# A helical minibinder against ribosomal protein eS24

The binder covered a surface of the small ribosomal subunit protein eS24, from Methanomicrobiales, made up of an exposed leucine-bearing loop, a stretch of sheet rich in charged side chains, and a neighboring helical segment. The binder, 77 residues long, lay against this surface with its second and third helices and the loop between them.

Target sequence: MDFEFIRDEENGLLNRRELDFVLTFEGATPSRRTILGKLCALQNVKEGLVVLDSIKTSFGKQELTGYARIYEDEESLQRVEPEHLIRRTGAPEEEAGEAAKEA

Starting binder sequence: GREFEREFLERIKEIAKEMPPDKQEKFIREAQSVMYDYLRRYRDDEEYREYREEDYKKFIERILYSIEARAKKMRNQ

This is the structural model for those sequences.
């Protein structure tokens, strides 16, 4: 699983880095959690400071494009990002099982 | 129906006029990047499209407030 970062820019207004990337993989499409974990390892940042935005797959290709934002601190992240993106980034694609557990 | 997108851009341009010339271009670019995040999400993310417009306006206003606060600091320097 290999990242290619197309855009990596600082945004001083919101104290964050903005990343556009292409991810090449073998086999099944990686989960958002797997992508997050690898991204955080490559960038040497805490998962709590990262939001994964849109993930787009290409039909017939073993690649996807994605957008991520890395914040300086959790307060900046929580003040700026919509709650559903924070929740989606922190949960696996199979969060339906966890929701059923709450019954 | 992208009224607050247009309003966002107009407010960013007005705020930029209050900043030193050497910071205006960077400020506008960074603020536009924030707007592009919302446009991309609205276009490409079905979960985002199901979000109520009022909740997104509230987020945009919080971001504008933070941007205006930063611009105020720059103006006083």
């Amino acid at each position: 699983m290999d990242f290619e970062f197309i855009r990596d820019e600082e945004n001083g207004l919101l104290n964050r880095r903005e990343l556009d990337f292409v991810l090449t993989f073998e086999g099944a499409t990686p989960s958002r959690r797997t992508i997050l974990g690898k991204l955080c390892a490559l960038q040497n940042v805490k998962e709590g400071l990262v939001v994964l935005d849109s993930i787009k797959t290409s039909f017939g290709k073993q690649e996807l494009t994605g957008y991520a934002r890395i914040y300086e601190d959790e307060e900046s992240l929580q003040r700026v990002e919509p709650e559903h993106l924070i929740r989606r980034t922190g949960a696996p694609e199979e969060e339906a099982g966890e929701a059923a557990k709450e019954a | 129906g992208r009224e607050f997108e247009r309003e966002f851009l107009e407010r960013i341009k007005e705020i930029a006029k209050e900043m030193p010339p050497d910071k205006q271009e960077k400020f506008i670019r960074e603020a536009q990047s924030v707007m592009y995040d919302y446009l991309r999400r609205y276009r490409d993310d079905e979960e985002y499209r199901e979000y109520r417009e009022e909740d997104y306006k509230k987020f945009i206003e919080r971001i504008l407030y933070s941007i205006e606060a930063r611009a105020k600091k720059m103006r006083n320097q």

All structures and outcomes described here were computed, and none was measured in the laboratory. Every mutation was made in the binder, and each variant was compared with the baseline, the best design up to that point, which at first was the starting sequence.

1. S33V was disfavored by the calculation and was not kept. The serine, in helix 2, had formed a hydrogen bond with target E18. The variant could not be placed reliably on the target, but valine has no hydroxyl to make that bond, which suggested that the site needed a polar group.

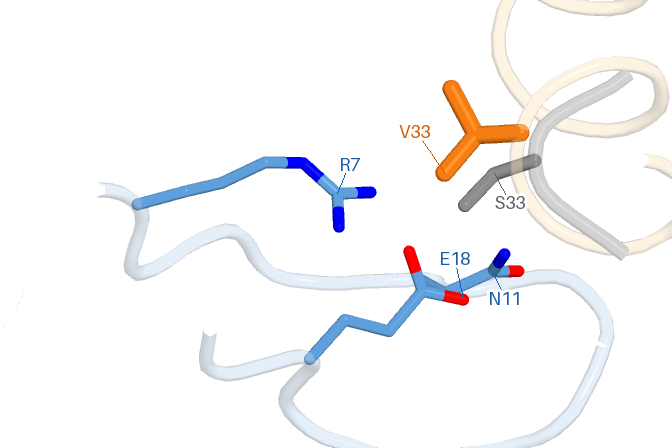
S33V laid onto the earlier pose near target R7, N11 and E18, with the old side chain gray, the new one orange and target residues blue. Dashes in these pictures mark polar contacts in a single prediction; the text follows the consensus of the predictions, so the two can differ.

2. Y38F, R40K, D44G and Y48S together were predicted to be damaging, and the baseline stood. Binder R40 had rested on target Y67, binder D44 had formed a salt bridge with target K56, and binder Y48 had lain against target H84. No dependable pose emerged to show which change mattered.

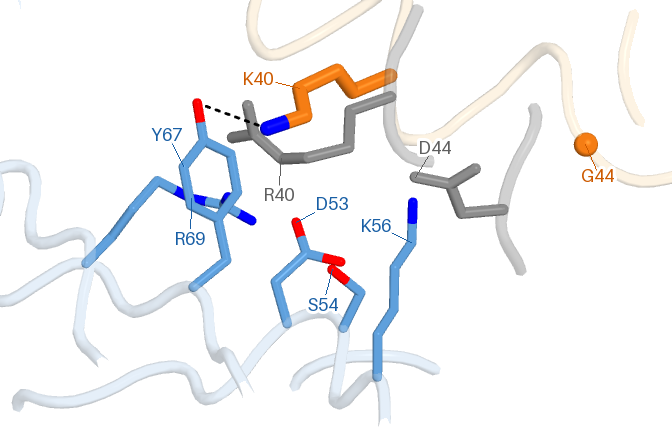
R40K and D44G beside target D53, S54, K56, Y67 and R69.

3. The combination of S33K, V34L, D37E and Y48F was expected to reduce affinity and was dropped. Binder D37 had formed salt bridges with target R16 and R69, while binder V34 had contacted target L14. Longer side chains may have crowded this face of helix 2, although the pose was too uncertain to tell.

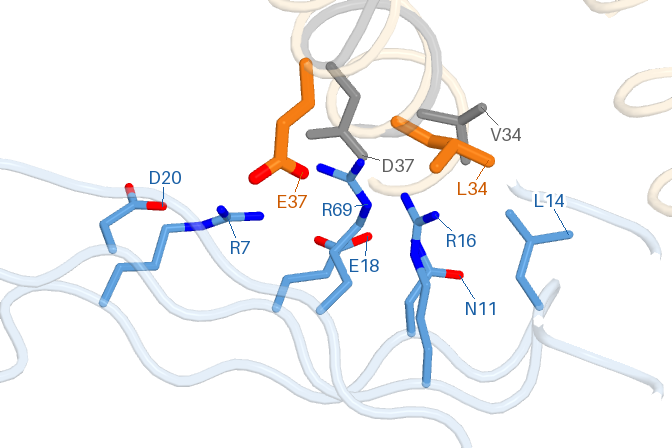
D37E and V34L laid onto the earlier pose, with target N11, L14, R16, E18 and R69 among the residues drawn.

4. E30Q was favored by the calculation and entered the baseline. The glutamine, in helix 2, kept the backbone hydrogen bond to target N11 and the packing against N11 and L13, but lost a bond to the target G12 backbone. Binder S33 and R62 gained hydrogen bonds to target R16 and the E81 backbone, respectively. Removing a negative charge near the target's acidic E9 and E10 may have eased the approach.

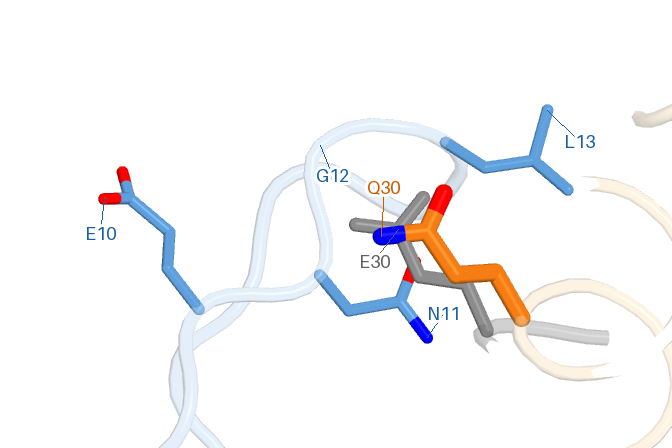
E30Q against target E10, N11, G12 and L13.

5. F59Y was expected to hurt severely and was set aside. The phenylalanine, in helix 3, had only grazed target V80 and P82. The variant had no reliable pose, and the old contacts did not explain why an added hydroxyl cost so much.

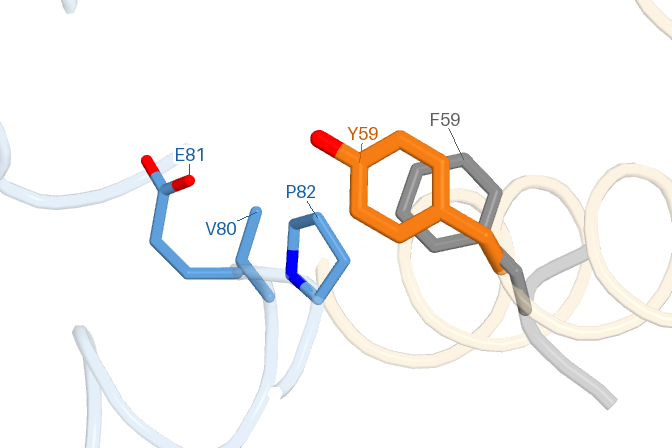
F59Y near target V80, E81 and P82.

6. R40L, D45E, E47Q and I63P were strongly disfavored by the calculation and were discarded. Binder R40 and D45 had formed salt bridges with target D53 and R88, respectively, and binder I63 had contacted target V80. Leucine cannot form a salt bridge and proline tends to break a helix, so either might have contributed to the loss of a well-defined pose.

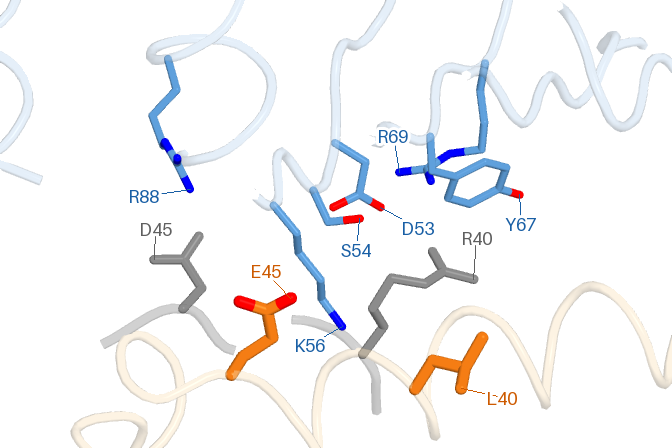
R40L and D45E with target D53, S54, K56, Y67, R69 and R88.

7. Y42L with F59Y was predicted to be highly advantageous, and both were carried forward. Binder Y59 formed a hydrogen bond to the target V80 backbone and lay against P82, while binder S33 and D45 gained bonds to target N11 and S54, respectively. Position 42 made no lasting target contact before or after. Since F59Y alone had fared badly, the leucine may have altered the binder's own packing so that the tyrosine could fit, although Y42L was never tested alone.

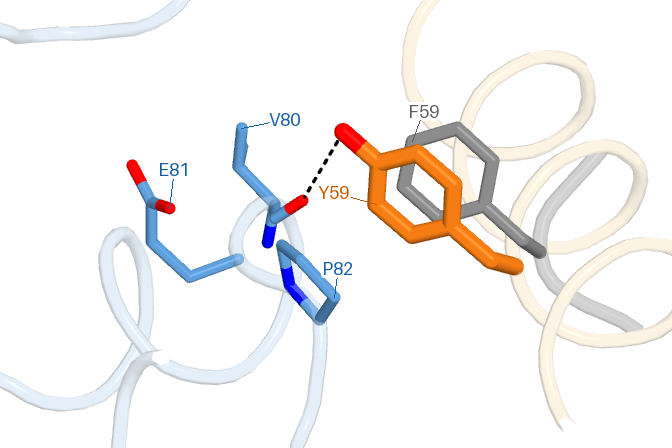
F59Y alongside target V80, E81 and P82.

8. E25R, V34A, R41Y and I63L were predicted to be tolerated, with no net gain, and were not adopted. Binder position 41 exchanged a salt bridge with target D53 for ring packing on H84 and L85, and no longer placed a positive charge near target R69. Binder A34 loosened its contact with target L14, binder L63 still met target V80, and position 25 stayed clear. Gains and losses may have canceled.

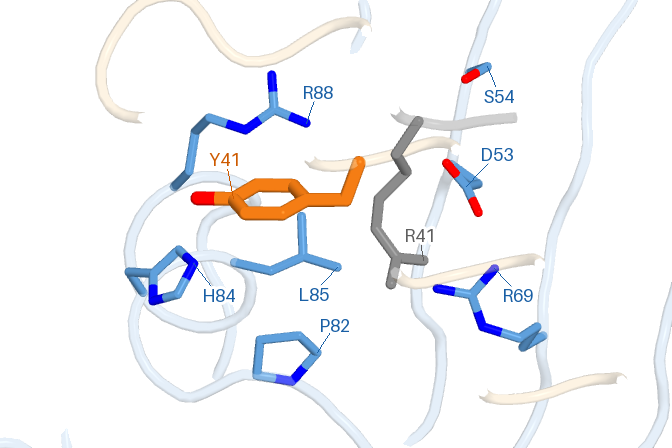
R41Y among target D53, S54, R69, P82, H84, L85 and R88.

9. For S33D, R40M, D44Q and E47T, affinity was expected to fall sharply, and the set was rejected. Binder S33 had been hydrogen-bonded to target N11, R16 and E18, the last of which would probably repel an aspartate. The other mutations removed the charges that had paired with target D53, K56 and R88. No trustworthy pose remained.

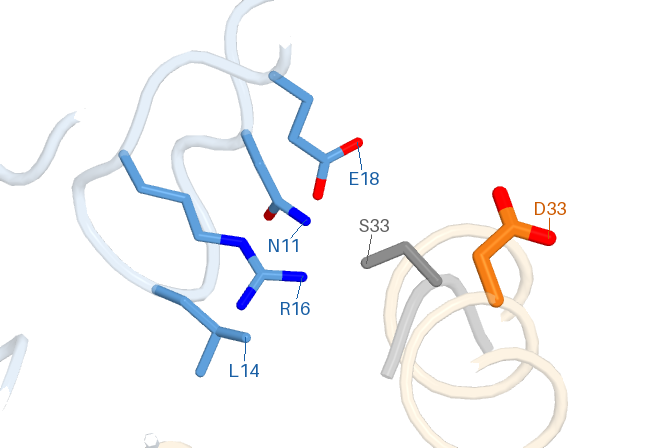
S33D near target N11, L14, R16 and E18.

10. V34A alone was expected to hurt and was not retained. The valine had packed against target L14, which alanine only brushed, and the hydrogen bonds from binder S33 to target N11 and from binder Y59 to the target V80 backbone disappeared. The valine probably helped to seat helix 2, and the other mutations in variant 8 may have offset its loss.

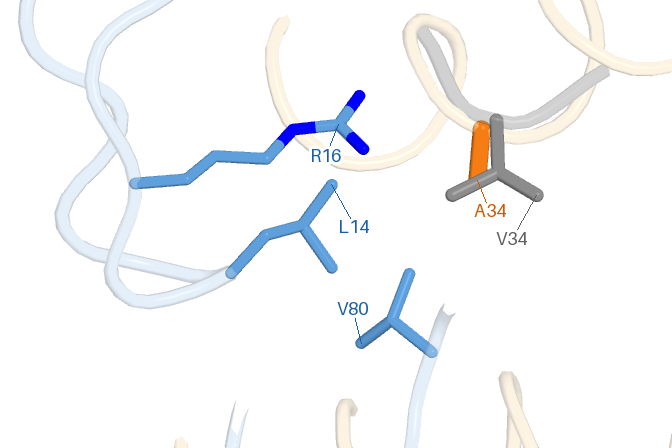
V34A facing target L14, R16 and V80.

11. S66V was predicted to be neutral, leaving the baseline unchanged. A hydrogen bond from this helix 3 serine to target R79 gave way to a glancing contact, so the bond appeared dispensable.

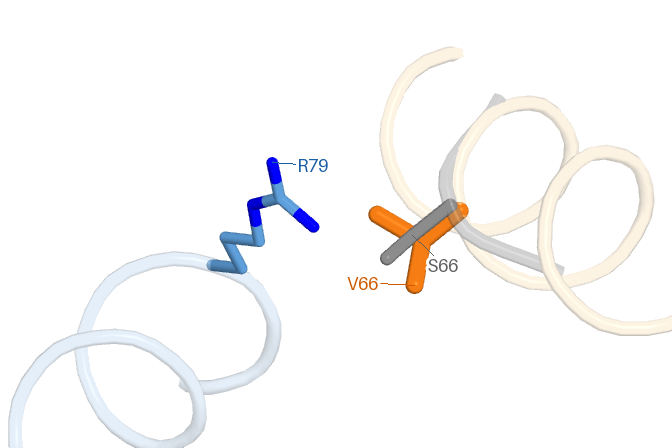
S66V next to target R79.

12. The calculation strongly disfavored R40Q, D45E, E47Q and Y48F, and none was kept. In the binder's loop, D45 and E47 had formed salt bridges with target R88, and Y48 had covered target P82 and H84. The pose became unreliable, as it had whenever binder R40 was replaced, though always in company with other mutations.

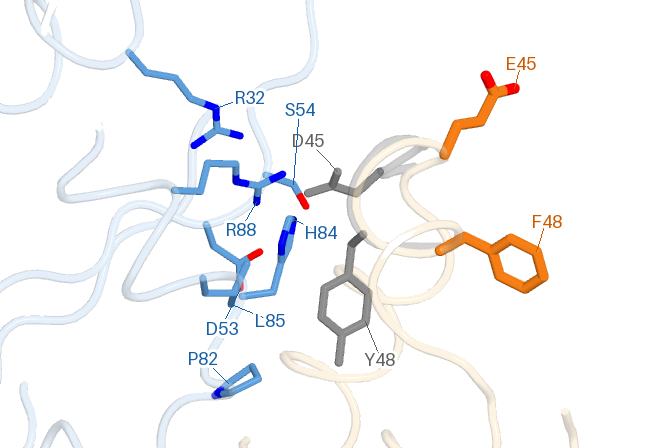
D45E and Y48F laid onto the earlier pose, with target D53, S54, P82, H84, L85 and R88 among the residues drawn.

13. S66V with K73R made no appreciable difference in the calculation, and the baseline remained. Binder V66 lightly touched target R79 and V80 in place of the serine's hydrogen bond. Neither side chain at binder position 73 engaged the target persistently.

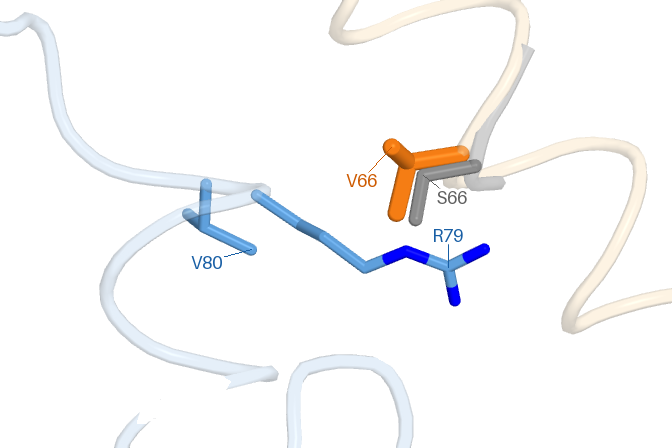
S66V beside target R79 and V80.

14. R41F, S66V, A69E and R70G were together expected to enhance affinity and formed the new baseline. Binder F41 gave up the salt bridge to target D53 and settled against P82, H84, L85 and R88, where an uncharged ring could cover nonpolar surface without repelling nearby arginines. In helix 3, V66 packed on target R79 and E69 formed a salt bridge with it, while G70 lost the arginine's bond to the target G12 backbone. The ring and the new salt bridge were plausible sources of the gain, but neither was isolated.

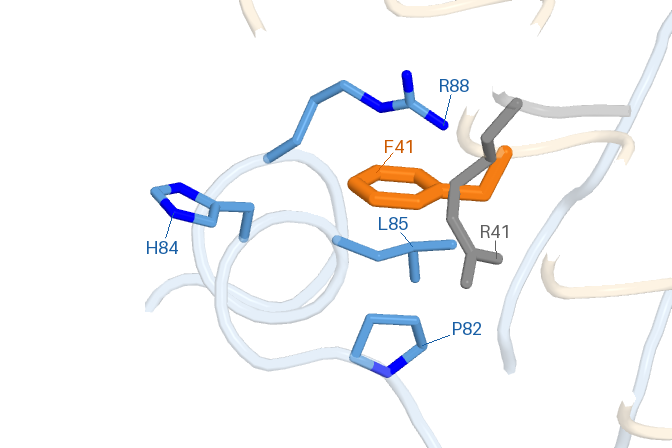
R41F with target P82, H84, L85 and R88, the old binder laid onto the new pose.

15. S33H and I67M were predicted to be severely damaging and were abandoned. Binder H33 leaned on target R7 and made none of the serine's hydrogen bonds to N11, R16 and E18. The backbone bond from binder Q30 to target N11 and the salt bridge from binder D37 to target R16 also broke, although binder M67 reached target L14 as well as L13. The bulky histidine had probably displaced helix 2.

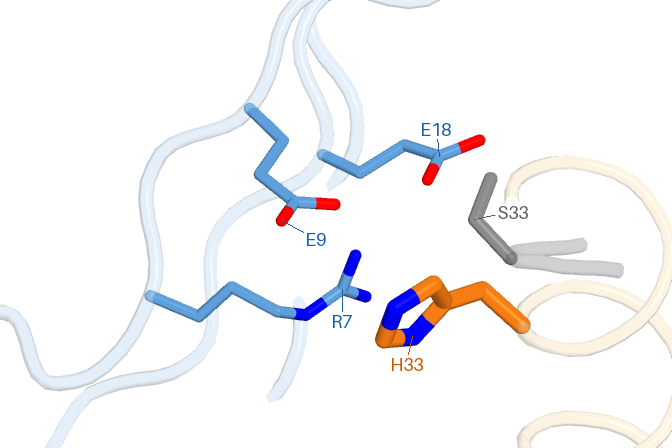
S33H near target R7, E9 and E18, the old binder laid onto the new pose.

16. R43Y was expected to reduce affinity and was not carried forward. Neither side chain at this helix 2 position held a contact with the target. Binder F41 slipped off target P82 and binder R62 lost its bond to the target Q78 backbone, suggesting an indirect effect whose cause was unclear.

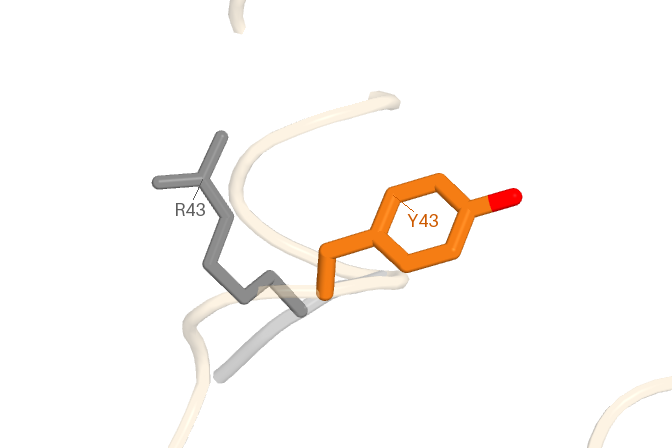
R43Y, the old binder laid onto the new pose, with no target residue close enough to be drawn.

17. D37M with Y51L was disfavored by the calculation, so the baseline held. Binder M37 still touched target R69 but lacked the aspartate's salt bridges to R16 and R69, whereas binder L51 preserved the loop's contact with target H84. The missing negative charge was the likelier cause.

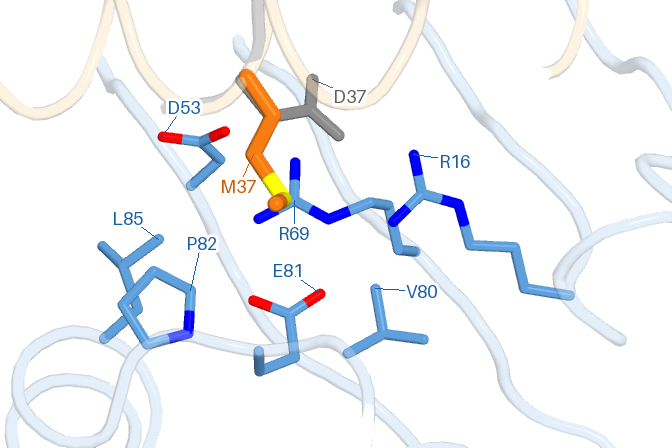
D37M among target R16, D53, R69, V80, E81, P82 and L85.

18. K73R was predicted to be tolerated without benefit and was left out. Unlike the lysine, the arginine in helix 3 formed hydrogen bonds with target N15 and the backbone of G12 and L13. Such bonds at the rim of an interface may barely repay the cost of ordering a long side chain and displacing water.

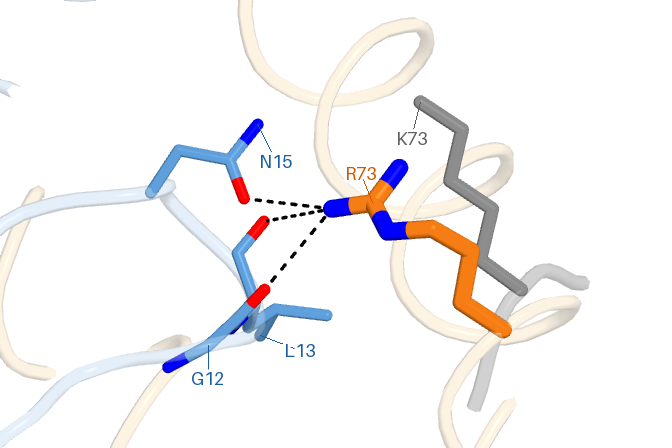
K73R beside target G12, L13 and N15.

19. E10R, D22S, R43Y and M74L were expected to hurt and were not adopted. Binder L74 packed on target L13, which the methionine had only skimmed, and the other mutated positions stayed off the target. The contacts with target P82 and Q78 that were lost in variant 16 were lost again, pointing to R43Y as a likely contributor.

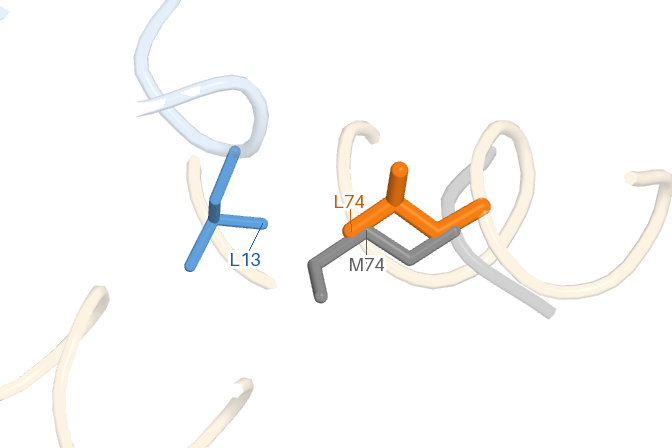
M74L against target L13.

The best design was variant 14, which carried E30Q, R41F, Y42L, F59Y, S66V, A69E and R70G. The calculation strongly favored it over the starting binder and modelled its interface with confidence.

Final binder sequence: GREFEREFLERIKEIAKEMPPDKQEKFIRQAQSVMYDYLRFLRDDEEYREYREEDYKKYIERILYVIEEGAKKMRNQ

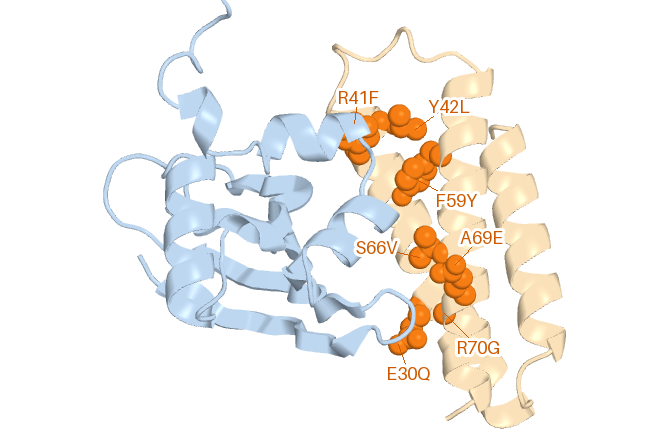
The final complex, with the target pale blue, the binder pale orange and the side chains that differ from the start shown as orange spheres.

On the target's sheet, the predictions favored a close polar fit from helix 2. This meant a small hydroxyl at binder position 33 for target N11, R16 and E18, an aspartate at 37 for target R16 and R69, and an arginine at 40 for target D53 and Y67. Every variant that replaced one of these fared worse, though only position 33 was tested singly. At the leucine-bearing loop, a neutral amide was preferred to an acid at binder position 30, and valine to alanine at 34, while binder F27 and I67 covered target L13.

On the target's helical segment, the favored design placed an aromatic ring at binder position 41 against P82, H84 and L85, a nonpolar side chain at 63 against V80, and an acid at 69 opposite R79. Tyrosine at binder position 59 bonded to the target backbone but was favored only together with leucine at 42. The predictions argued against bulk or charge at binder position 33, tyrosine at 43, and changing several salt-bridging residues at once, and they gave no reward for extra hydrogen bonds at the rim from position 73.